Scientist: The target is a STAS domain-containing protein from Planctomycetales, possibly just one domain of it: MSSADEQLKIYAVGKRTVLGFGGQEILGQTSVAEYRDHLLSLIEEHAAETVAFDLSGIAVIPSGMLGLLASLREHDVAVELFNLSDDIREVLAITRLDELLKVCDGPALAESDGEPSSGTDS

The starting binder is a nanobody: QVQLQESGGGLVQAGGSLRLSCAASGTINIDTLPGWYRQAPGKERELVAGIFVTGSTFYADSVKSRFTISRDNAKNTVYLQMNSLKPEDTAVYYCAALDFDKGIEAYWGQGTQVTVSS

The two are predicted to dock like this:
């Protein structure tokens, strides 16, 4: 079990996989390579087409992590970012990585929460 | 503190290739994101490609599979191989080194013109 398994929280799985850091700052204790391996494993295991990241509680993001997030698009995965700090938003705008990573408003789980696809309604 | 100098721009016919180089003076550190950006007349500067210290690369959708970014750490130089060029690739291309230590500093080259004629 890598430390990426401990720091990266899974909020939802499936074609839309929602991940986060539990509101905790990314401290650089886990290498980018360990995050990459874990993320690629999750994407393959759940056949994810979109990976959404809840960045609540994260003030700054290391450049290596930005590179990892952008590189996920090489695996036919859309990357969405939620709950960005003002500083992260500025970094994405200055770098123009907001052209590759979709910056989204609202809660990361709002779309999946609104439709109980377990069959309770229909 | 980084100074950047681009080279390799020019006039090329559609379908052609160019290779841009960006030589950096000063240290490209772990918190620096080298990359290529471009700006066409009347448009905002847009991302083309980047390469992280880890070797991971990323590309704008409009250039994916046609452009390749690479880095030679020994020469402190970043390259952009541009193949299958289209008239819409016409722009001033800027090398950048984006310092994320606090997420607030960007170092830009002077730009090199790439013109793709149809």
């Amino acid at each position: 079990m890598s430390s990426a398994d401990e720091q990266l929280k899974i909020y939802a799985v499936g074609k839309r996989t929602v991940l986060g850091f539990g509101g905790q700052e990314i401290l650089g204790q886990t290498s980018v390579a360990e995050y990459r391996d874990h993320l690629l494993s999750l994407i393959e295991e759940h056949a994810a087409e979109t990976v959404a990241f809840d960045l609540s509680g994260i003030a700054v993001i290391p450049s290596g992590m930005l590179g990892l997030l952008a590189s996920l698009r090489e695996h036919d995965v859309a990357v969405e970012l939620f709950n960005l700090s003002d500083d992260i938003r500025e970094v994405l705008a200055i770098t123009r990585l907001d052209e590759l990573l979709k910056v989204c408003d609202g809660p990361a789980l709002a779309e999946s929460d609104g439709e109980p696809s377990s069959g309770t309604d229909s | 503190q980084v100074q950047l100098q681009e080279s390799g721009g020019g006039l090329v016919q559609a379908g052609g290739s160019l290779r841009l180089s960006c030589a950096a003076s000063g240290t490209i550190n772990i918190d620096t994101l080298p990359g290529w950006y471009r700006q066409a007349p009347g448009k905002e500067r847009e991302l083309v490609a980047g390469i992280f210290v880890t070797g991971s690369t990323f590309y704008a959708d409009s250039v994916k599979s046609r452009f390749t970014i690479s880095r030679d750490n020994a020469k402190n130089t970043v390259y952009l191989q541009m193949n299958s060029l289209k008239p819409e690739d016409t722009a001033v291309y800027y090398c950048a080194a984006l310092d994320f230590d606090k997420g607030i500093e960007a170092y830009w080259g002077q730009g090199t013109q790439v013109t793709v004629s149809s």

With each chain numbered sequentially, where does the nanobody sit?

Colleague: On a largely helical surface, where the target's Leu66, Ala70, Val91, Ile94, Leu97 and Leu100 offer hydrophobic contact, alongside the charged Arg36, Arg73, Glu74, Glu90, Arg96 and Glu99. The binder meets it with its CDR loops and framework. Every structure and binding effect here is computed, and however plausible, none is measured.

Scientist: What happens with tyrosine 59 to leucine in CDR2, plus leucine 98 to histidine in CDR3?

Colleague: Predicted binding is weaker, so the start remains the incumbent. Originally, the binder's Tyr59 backbone hydrogen-bonds to the target's Arg73, and Leu98 rests against the target's Thr95. The mutant has no reliable pose, so its contacts cannot tell us which edit is responsible.

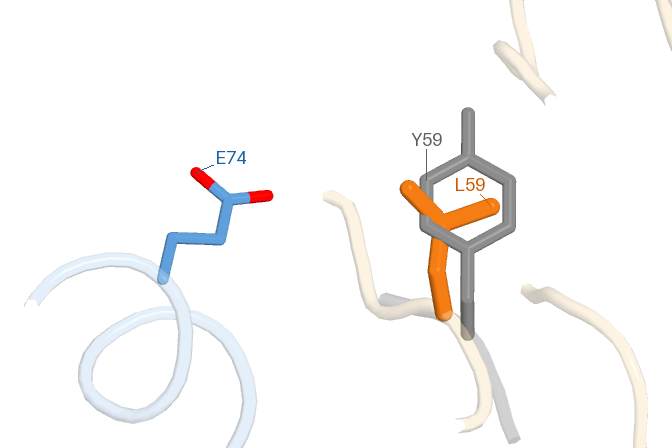
Tyrosine 59 to leucine near the target's Glu74, with the old side chain gray, the new one orange and target residues blue. In every panel, a dashed line is a polar contact in that particular model; the discussion ignores those that don't recur across predictions.

Scientist: And glycine 103 to proline, in CDR3?

Colleague: Predicted binding is essentially unchanged, and the incumbent stays. Neither residue keeps contact with the target. The salt bridge from the binder's Lys64 to the target's Glu74 disappears without evident cost.

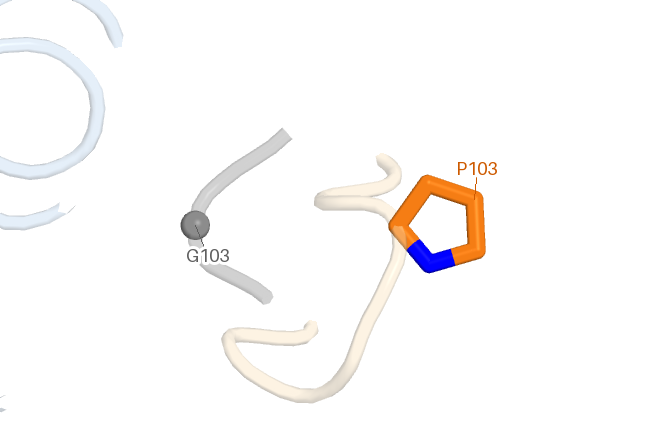
Glycine 103 to proline, with the old binder overlaid on the new pose and no target residue close enough to draw.

Scientist: What about serine 56 to aspartate, in CDR2?

Colleague: This gives stronger predicted binding and becomes the incumbent. Serine only grazes the target's Gly67 and Ser71, whereas aspartate lies against its Arg36 and forms a salt bridge. Pairing with that positive charge probably explains the gain.

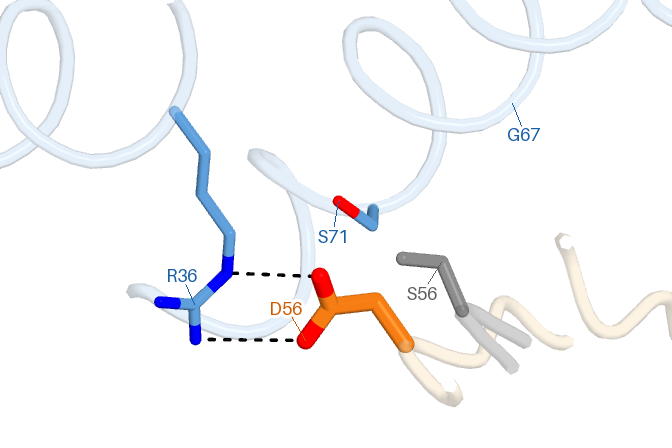
Serine 56 to aspartate, with the target's Arg36, Gly67 and Ser71.

Scientist: How does leucine 98 to phenylalanine fare?

Colleague: Predicted binding is stronger, so the edit is kept. The ring retains leucine's contact with the target's Thr95 and reaches Ile94 too, plausibly burying more hydrophobic surface. The binder's Phe52 also gains contact with the target's Gly64.

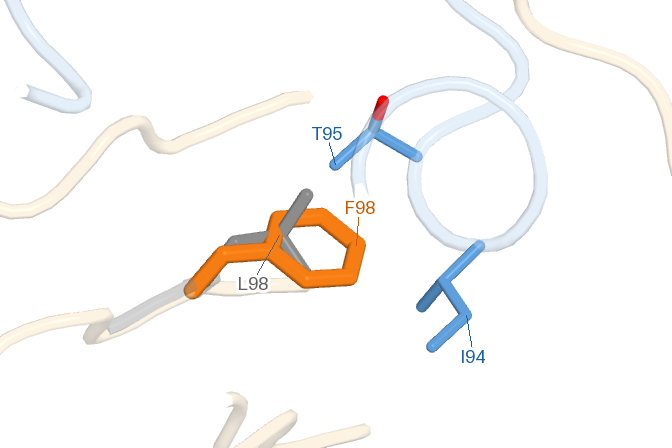
Leucine 98 to phenylalanine, with the target's Ile94 and Thr95.

Scientist: Threonine 57 to serine, in CDR2?

Colleague: Predicted binding holds level, leaving the incumbent in place. Both residues merely brush the target's Ser71 and Glu74, so threonine's methyl group seems to contribute little.

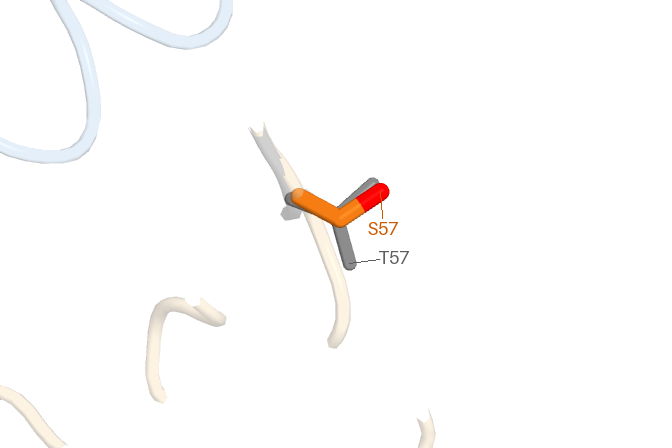
Threonine 57 to serine, with no target residue close enough to draw.

Scientist: What does tyrosine 59 to isoleucine do?

Colleague: It makes predicted binding weaker and is dropped. The residue's backbone hydrogen bond switches from the target's Arg73 to Glu74. Isoleucine branches right beside the backbone, which may nudge this strand into a less favorable position.

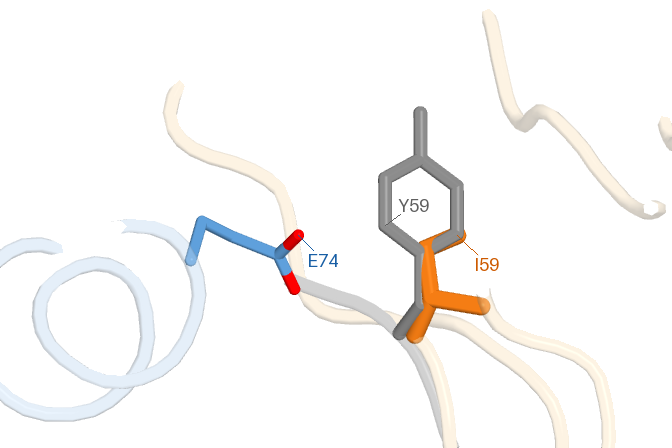
Tyrosine 59 to isoleucine, with the target's Glu74.

Scientist: Take aspartate 31 to tyrosine and leucine 33 to phenylalanine in CDR1, with isoleucine 104 to threonine in CDR3.

Colleague: Predicted binding comes out weaker, and none is kept. The binder's Phe33 settles against the target's Thr95, but Tyr31 loses aspartate's backbone hydrogen bond to the target's Ser63. Where Ile104 covers the target's Glu90, Val91 and Ile94, the smaller, more polar threonine holds only Ile94. Either loss could matter.

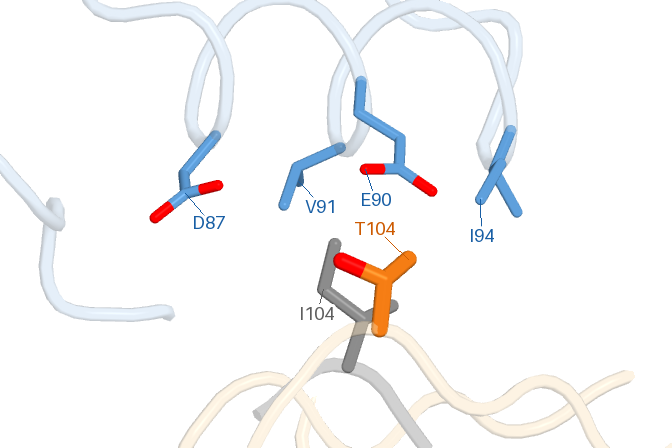
Isoleucine 104 to threonine, with the target's Asp87, Glu90, Val91 and Ile94.

Scientist: How about threonine 54 to leucine with phenylalanine 58 to valine, both in CDR2?

Colleague: The pair has stronger predicted binding and becomes the incumbent. Leucine reaches the target's Val32 and Gly64, where threonine has no lasting contact. Valine keeps the target's Ala70 and Leu100 but releases Gly67 and Leu97. Meanwhile, the binder's Phe52 moves from the target's Val32, Gly64 and Leu68 to Leu66, Ala70 and Leu97. The loop seems to fit better as a whole, though neither edit can be credited alone.

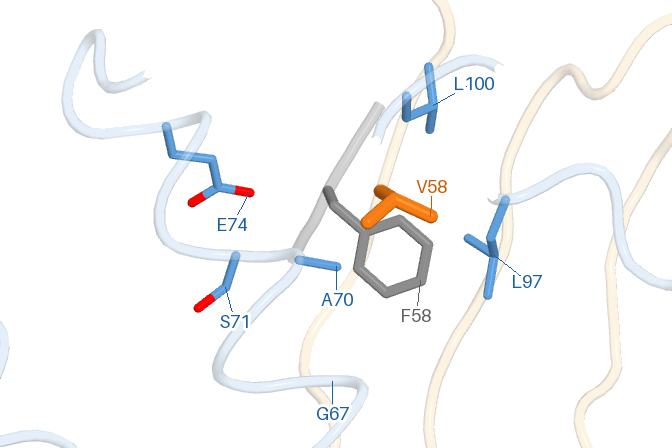
Phenylalanine 58 to valine, with the target's Gly67, Ala70, Ser71, Glu74, Leu97 and Leu100.

Scientist: Isoleucine 30 to asparagine, in CDR1?

Colleague: There is no real change in predicted binding, so the incumbent stands. Isoleucine skims the target's Ser63, and asparagine makes no stable contact. The binder's Asp31 gains a hydrogen bond to that serine and Phe100 packs against it, without apparent benefit.

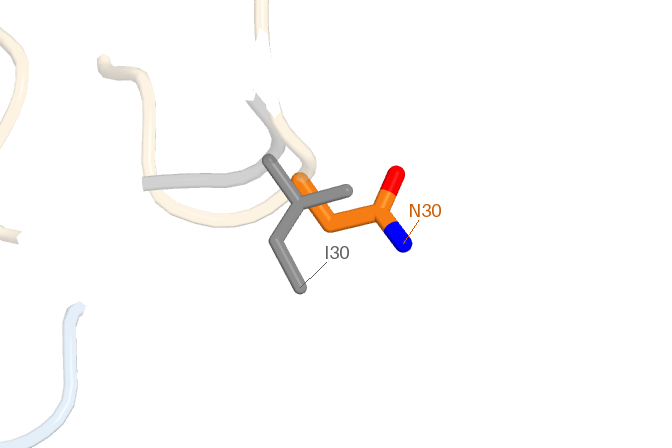
Isoleucine 30 to asparagine, with no target residue close enough to draw.

Scientist: And phenylalanine 100 to glycine, in CDR3?

Colleague: Predicted binding is far weaker, and phenylalanine stays. Its ring lies against the target's Val91, a contact glycine cannot supply. The binder's Phe52, Leu54 and Ile104 also lose the target's Ala70, Gly64 and Glu90, respectively. Removing the ring probably leaves a gap and loosens the loop, unsettling the wider interface.

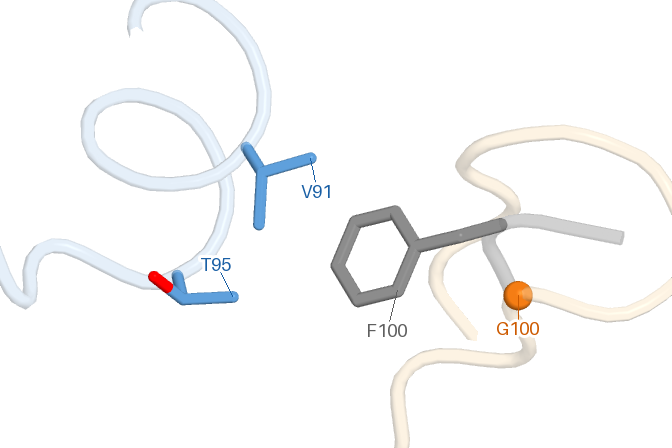
Phenylalanine 100 to glycine, with the target's Val91 and Thr95.

Scientist: What of lysine 102 to glycine, isoleucine 104 to leucine and alanine 106 to serine, all in CDR3?

Colleague: Together they make predicted binding weaker, so they are discarded. The binder's position 102 stays clear of the target, 104 still covers the target's Glu90, Val91 and Ile94, and 106 still just brushes Ile94. These contacts do not explain the decline.

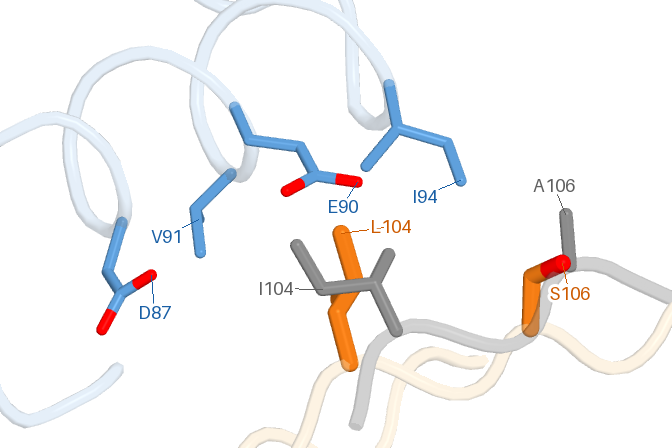
Isoleucine 104 to leucine and alanine 106 to serine, with the target's Asp87, Glu90, Val91 and Ile94.

Scientist: Proline 34 to threonine, in CDR1?

Colleague: Predicted binding is stronger, making this the incumbent. Neither residue holds the target directly, but the binder's Phe100 gains contact with the target's Ser63 and Thr95. The effect is presumably indirect, with proline's removal perhaps letting the neighboring loops settle.

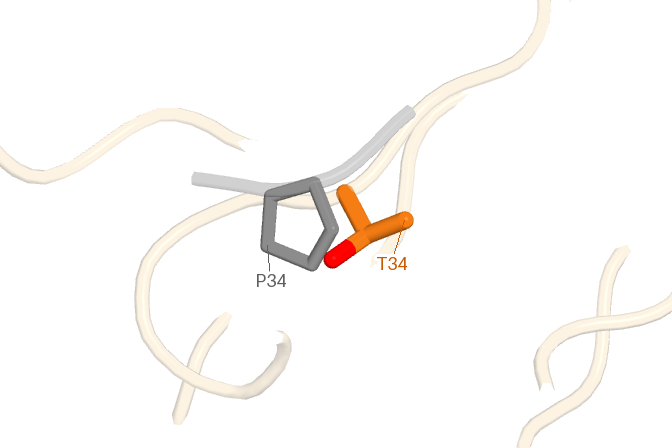
Proline 34 to threonine, with no target residue close enough to draw.

Scientist: Now leucine 33 to phenylalanine, phenylalanine 98 to isoleucine and alanine 106 to aspartate?

Colleague: Stronger predicted binding carries all three forward. The binder's Phe33 extends leucine's contact with the target's Thr95 to Leu97. Ile98 preserves contact with the target's Ile94 and Thr95, and Asp106 meets Ile94, where alanine has no steady hold. The binder's Val53 gains a backbone hydrogen bond to the target's Ser63, while Phe100 leaves Thr95. The credit cannot be divided, and Phe33 also appears in an earlier, rejected mutant, so context matters.

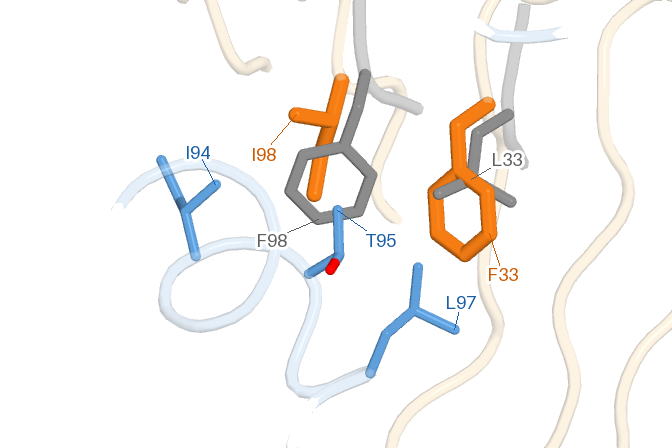
Phenylalanine 98 to isoleucine and leucine 33 to phenylalanine, with the target's Ile94, Thr95 and Leu97.

Scientist: Consider valine 53 to histidine in CDR2, aspartate 56 to glutamate and isoleucine 104 to arginine.

Colleague: That mutant's predicted binding is much weaker, and the incumbent remains. Glutamate preserves the salt bridge to the target's Arg36. However, the binder's His53 only grazes the target's Ser63, and the backbone hydrogen bonds to that serine from positions 53 and 32 vanish. Arginine trades isoleucine's hydrophobic contacts for a salt bridge with the target's Glu90, which apparently cannot offset the combined losses.

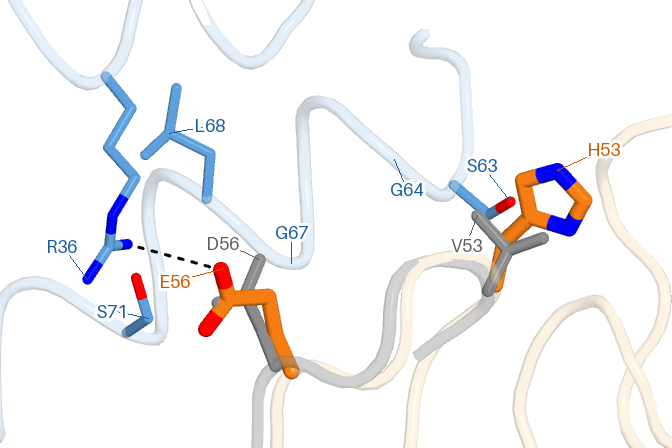
Aspartate 56 to glutamate and valine 53 to histidine, with the target's Arg36, Ser63, Gly64, Gly67, Leu68 and Ser71.

Scientist: Phenylalanine 33 to aspartate?

Colleague: Predicted binding is weaker, so it is set aside. Aspartate hydrogen-bonds to the target's Ser63 but abandons Thr95 and Leu97, and the binder's Thr32 and Val53 lose their backbone bonds to Ser63. A small charged group seems ill suited to this largely nonpolar spot.

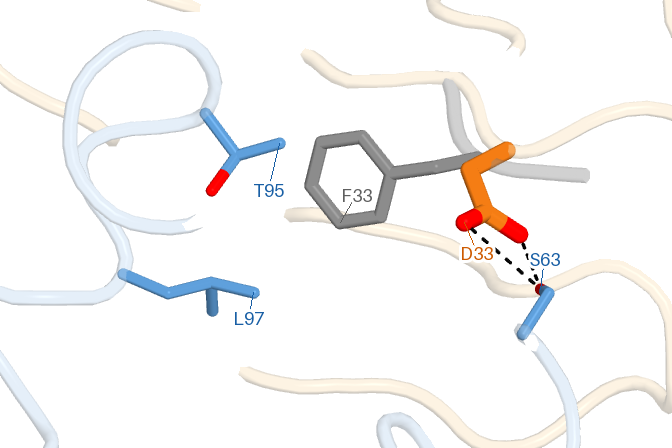
Phenylalanine 33 to aspartate, with the target's Ser63, Thr95 and Leu97.

Scientist: And phenylalanine 33 to histidine?

Colleague: This also gives weaker predicted binding than the incumbent, which stays. The smaller, polar ring keeps the target's Thr95 but misses Leu97, and the binder's Val53 loses its bond to Ser63. Both replacements suggest that hydrophobic bulk here helps position the adjacent backbone.

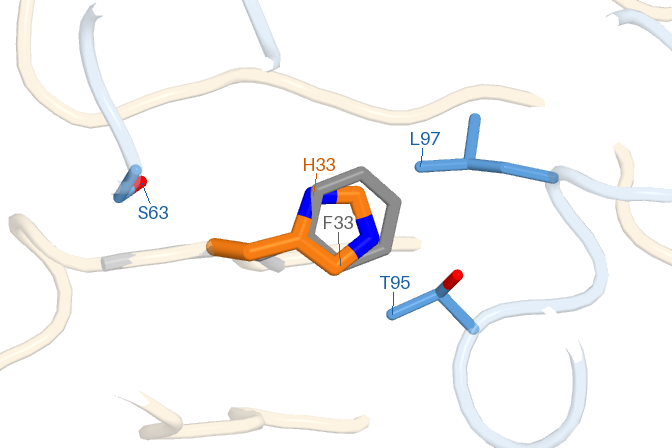
Phenylalanine 33 to histidine, with the target's Ser63, Thr95 and Leu97.

Scientist: What about aspartate 56 to phenylalanine with valine 58 to glycine?

Colleague: Predicted binding is about the same, so neither is adopted. Phenylalanine gives up the salt bridge but spreads across the target's Val32, Arg36, Gly67, Leu68 and Ser71. Glycine loses the target's Ala70 and scarcely reaches Leu100. The binder's Thr57 also gains a hydrogen bond to the target's Glu74. Gains and losses may simply cancel.

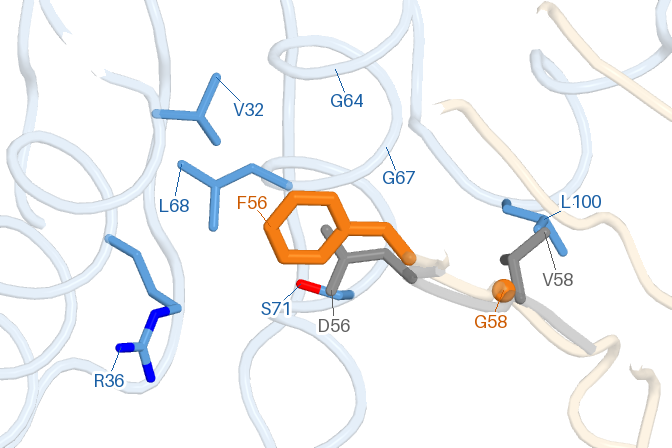
Aspartate 56 to phenylalanine and valine 58 to glycine, with the target's Val32, Arg36, Gly64, Gly67, Leu68, Ser71 and Leu100.

Scientist: Phenylalanine 52 to methionine, in CDR2?

Colleague: Weaker predicted binding leaves the incumbent in place. Methionine retains the target's Leu66, Gly67 and Leu97 but loses Ala70, and the binder's Thr32 and Val53 no longer bond to the target's Ser63. A flexible chain probably braces this region less well than a flat ring.

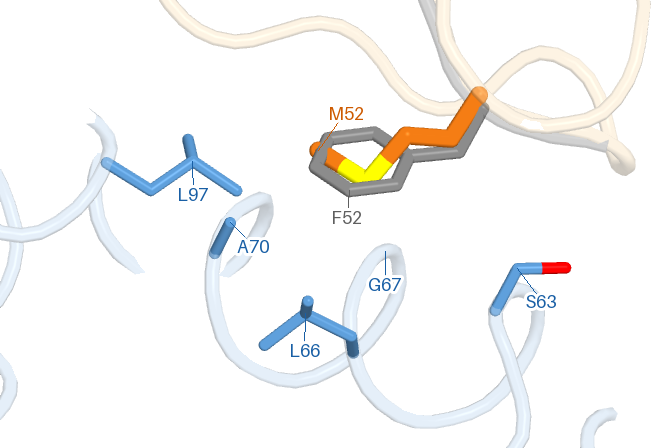
Phenylalanine 52 to methionine, with the target's Ser63, Leu66, Gly67, Ala70 and Leu97.

Scientist: And tyrosine 59 to leucine on its own?

Colleague: Predicted binding hardly moves, and tyrosine stays. Unlike isoleucine, leucine preserves the backbone hydrogen bond to the target's Arg73, so that bond may matter more than the ring. This casts suspicion on the binder's His98 in the first mutant, although the background differs.

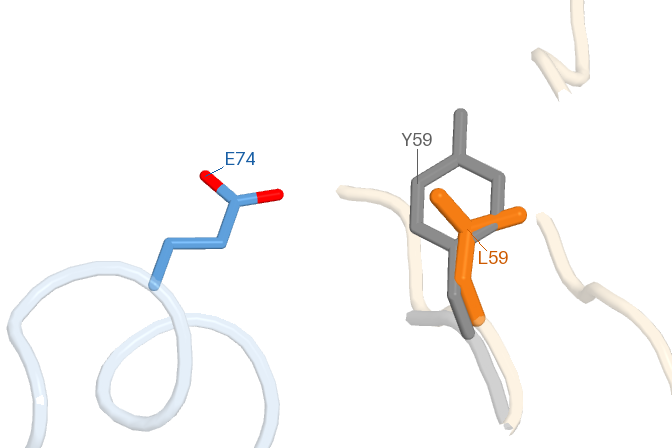
Tyrosine 59 to leucine, with the target's Glu74.

Scientist: Which design is best overall?

Colleague: The incumbent, with a confidently modelled interface and far stronger predicted binding than the start. It carries Phe33, Thr34, Leu54, Asp56, Val58, Ile98 and Asp106.

Its sequence is: QVQLQESGGGLVQAGGSLRLSCAASGTINIDTFTGWYRQAPGKERELVAGIFVLGDTVYADSVKSRFTISRDNAKNTVYLQMNSLKPEDTAVYYCAAIDFDKGIEDYWGQGTQVTVSS

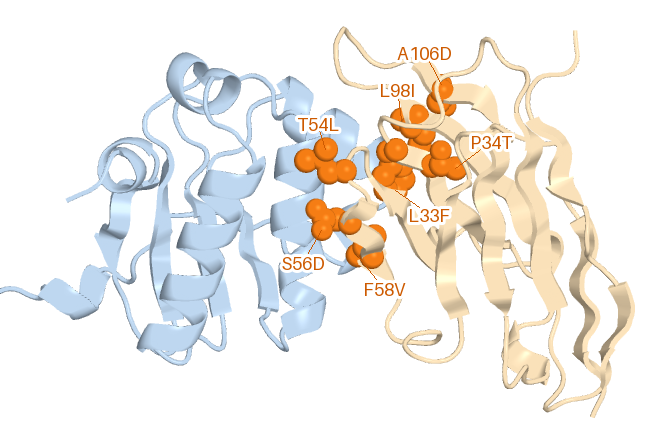
The whole final complex, with the target pale blue, the binder pale orange and side chains that differ from the start as orange spheres.

Scientist: So what does this target want from a binder?

Colleague: The predictions favor a hydrophobic center, with binder phenylalanines at 33, 52 and 100 covering the target's Leu66, Val91, Thr95 and Leu97. Around them, the best design uses nonpolar residues at 54, 58, 98 and 104, and threonine in place of proline at 34.

At the rim, they favor aspartate 56 facing the target's Arg36, though an aromatic residue there is tolerated alongside glycine 58. They also favor backbone hydrogen bonds from binder positions 32 and 53 to the target's Ser63, and from 59 to Arg73. In the framework, the binder's Tyr37 and Leu47 remain against the target's Arg96, and Asp61 pairs with Arg73.

They argue against glycine at the binder's position 100, polar residues at 33, methionine at 52 and isoleucine at 59. Replacing isoleucine 104 also looks risky, although every such mutant carries other edits too.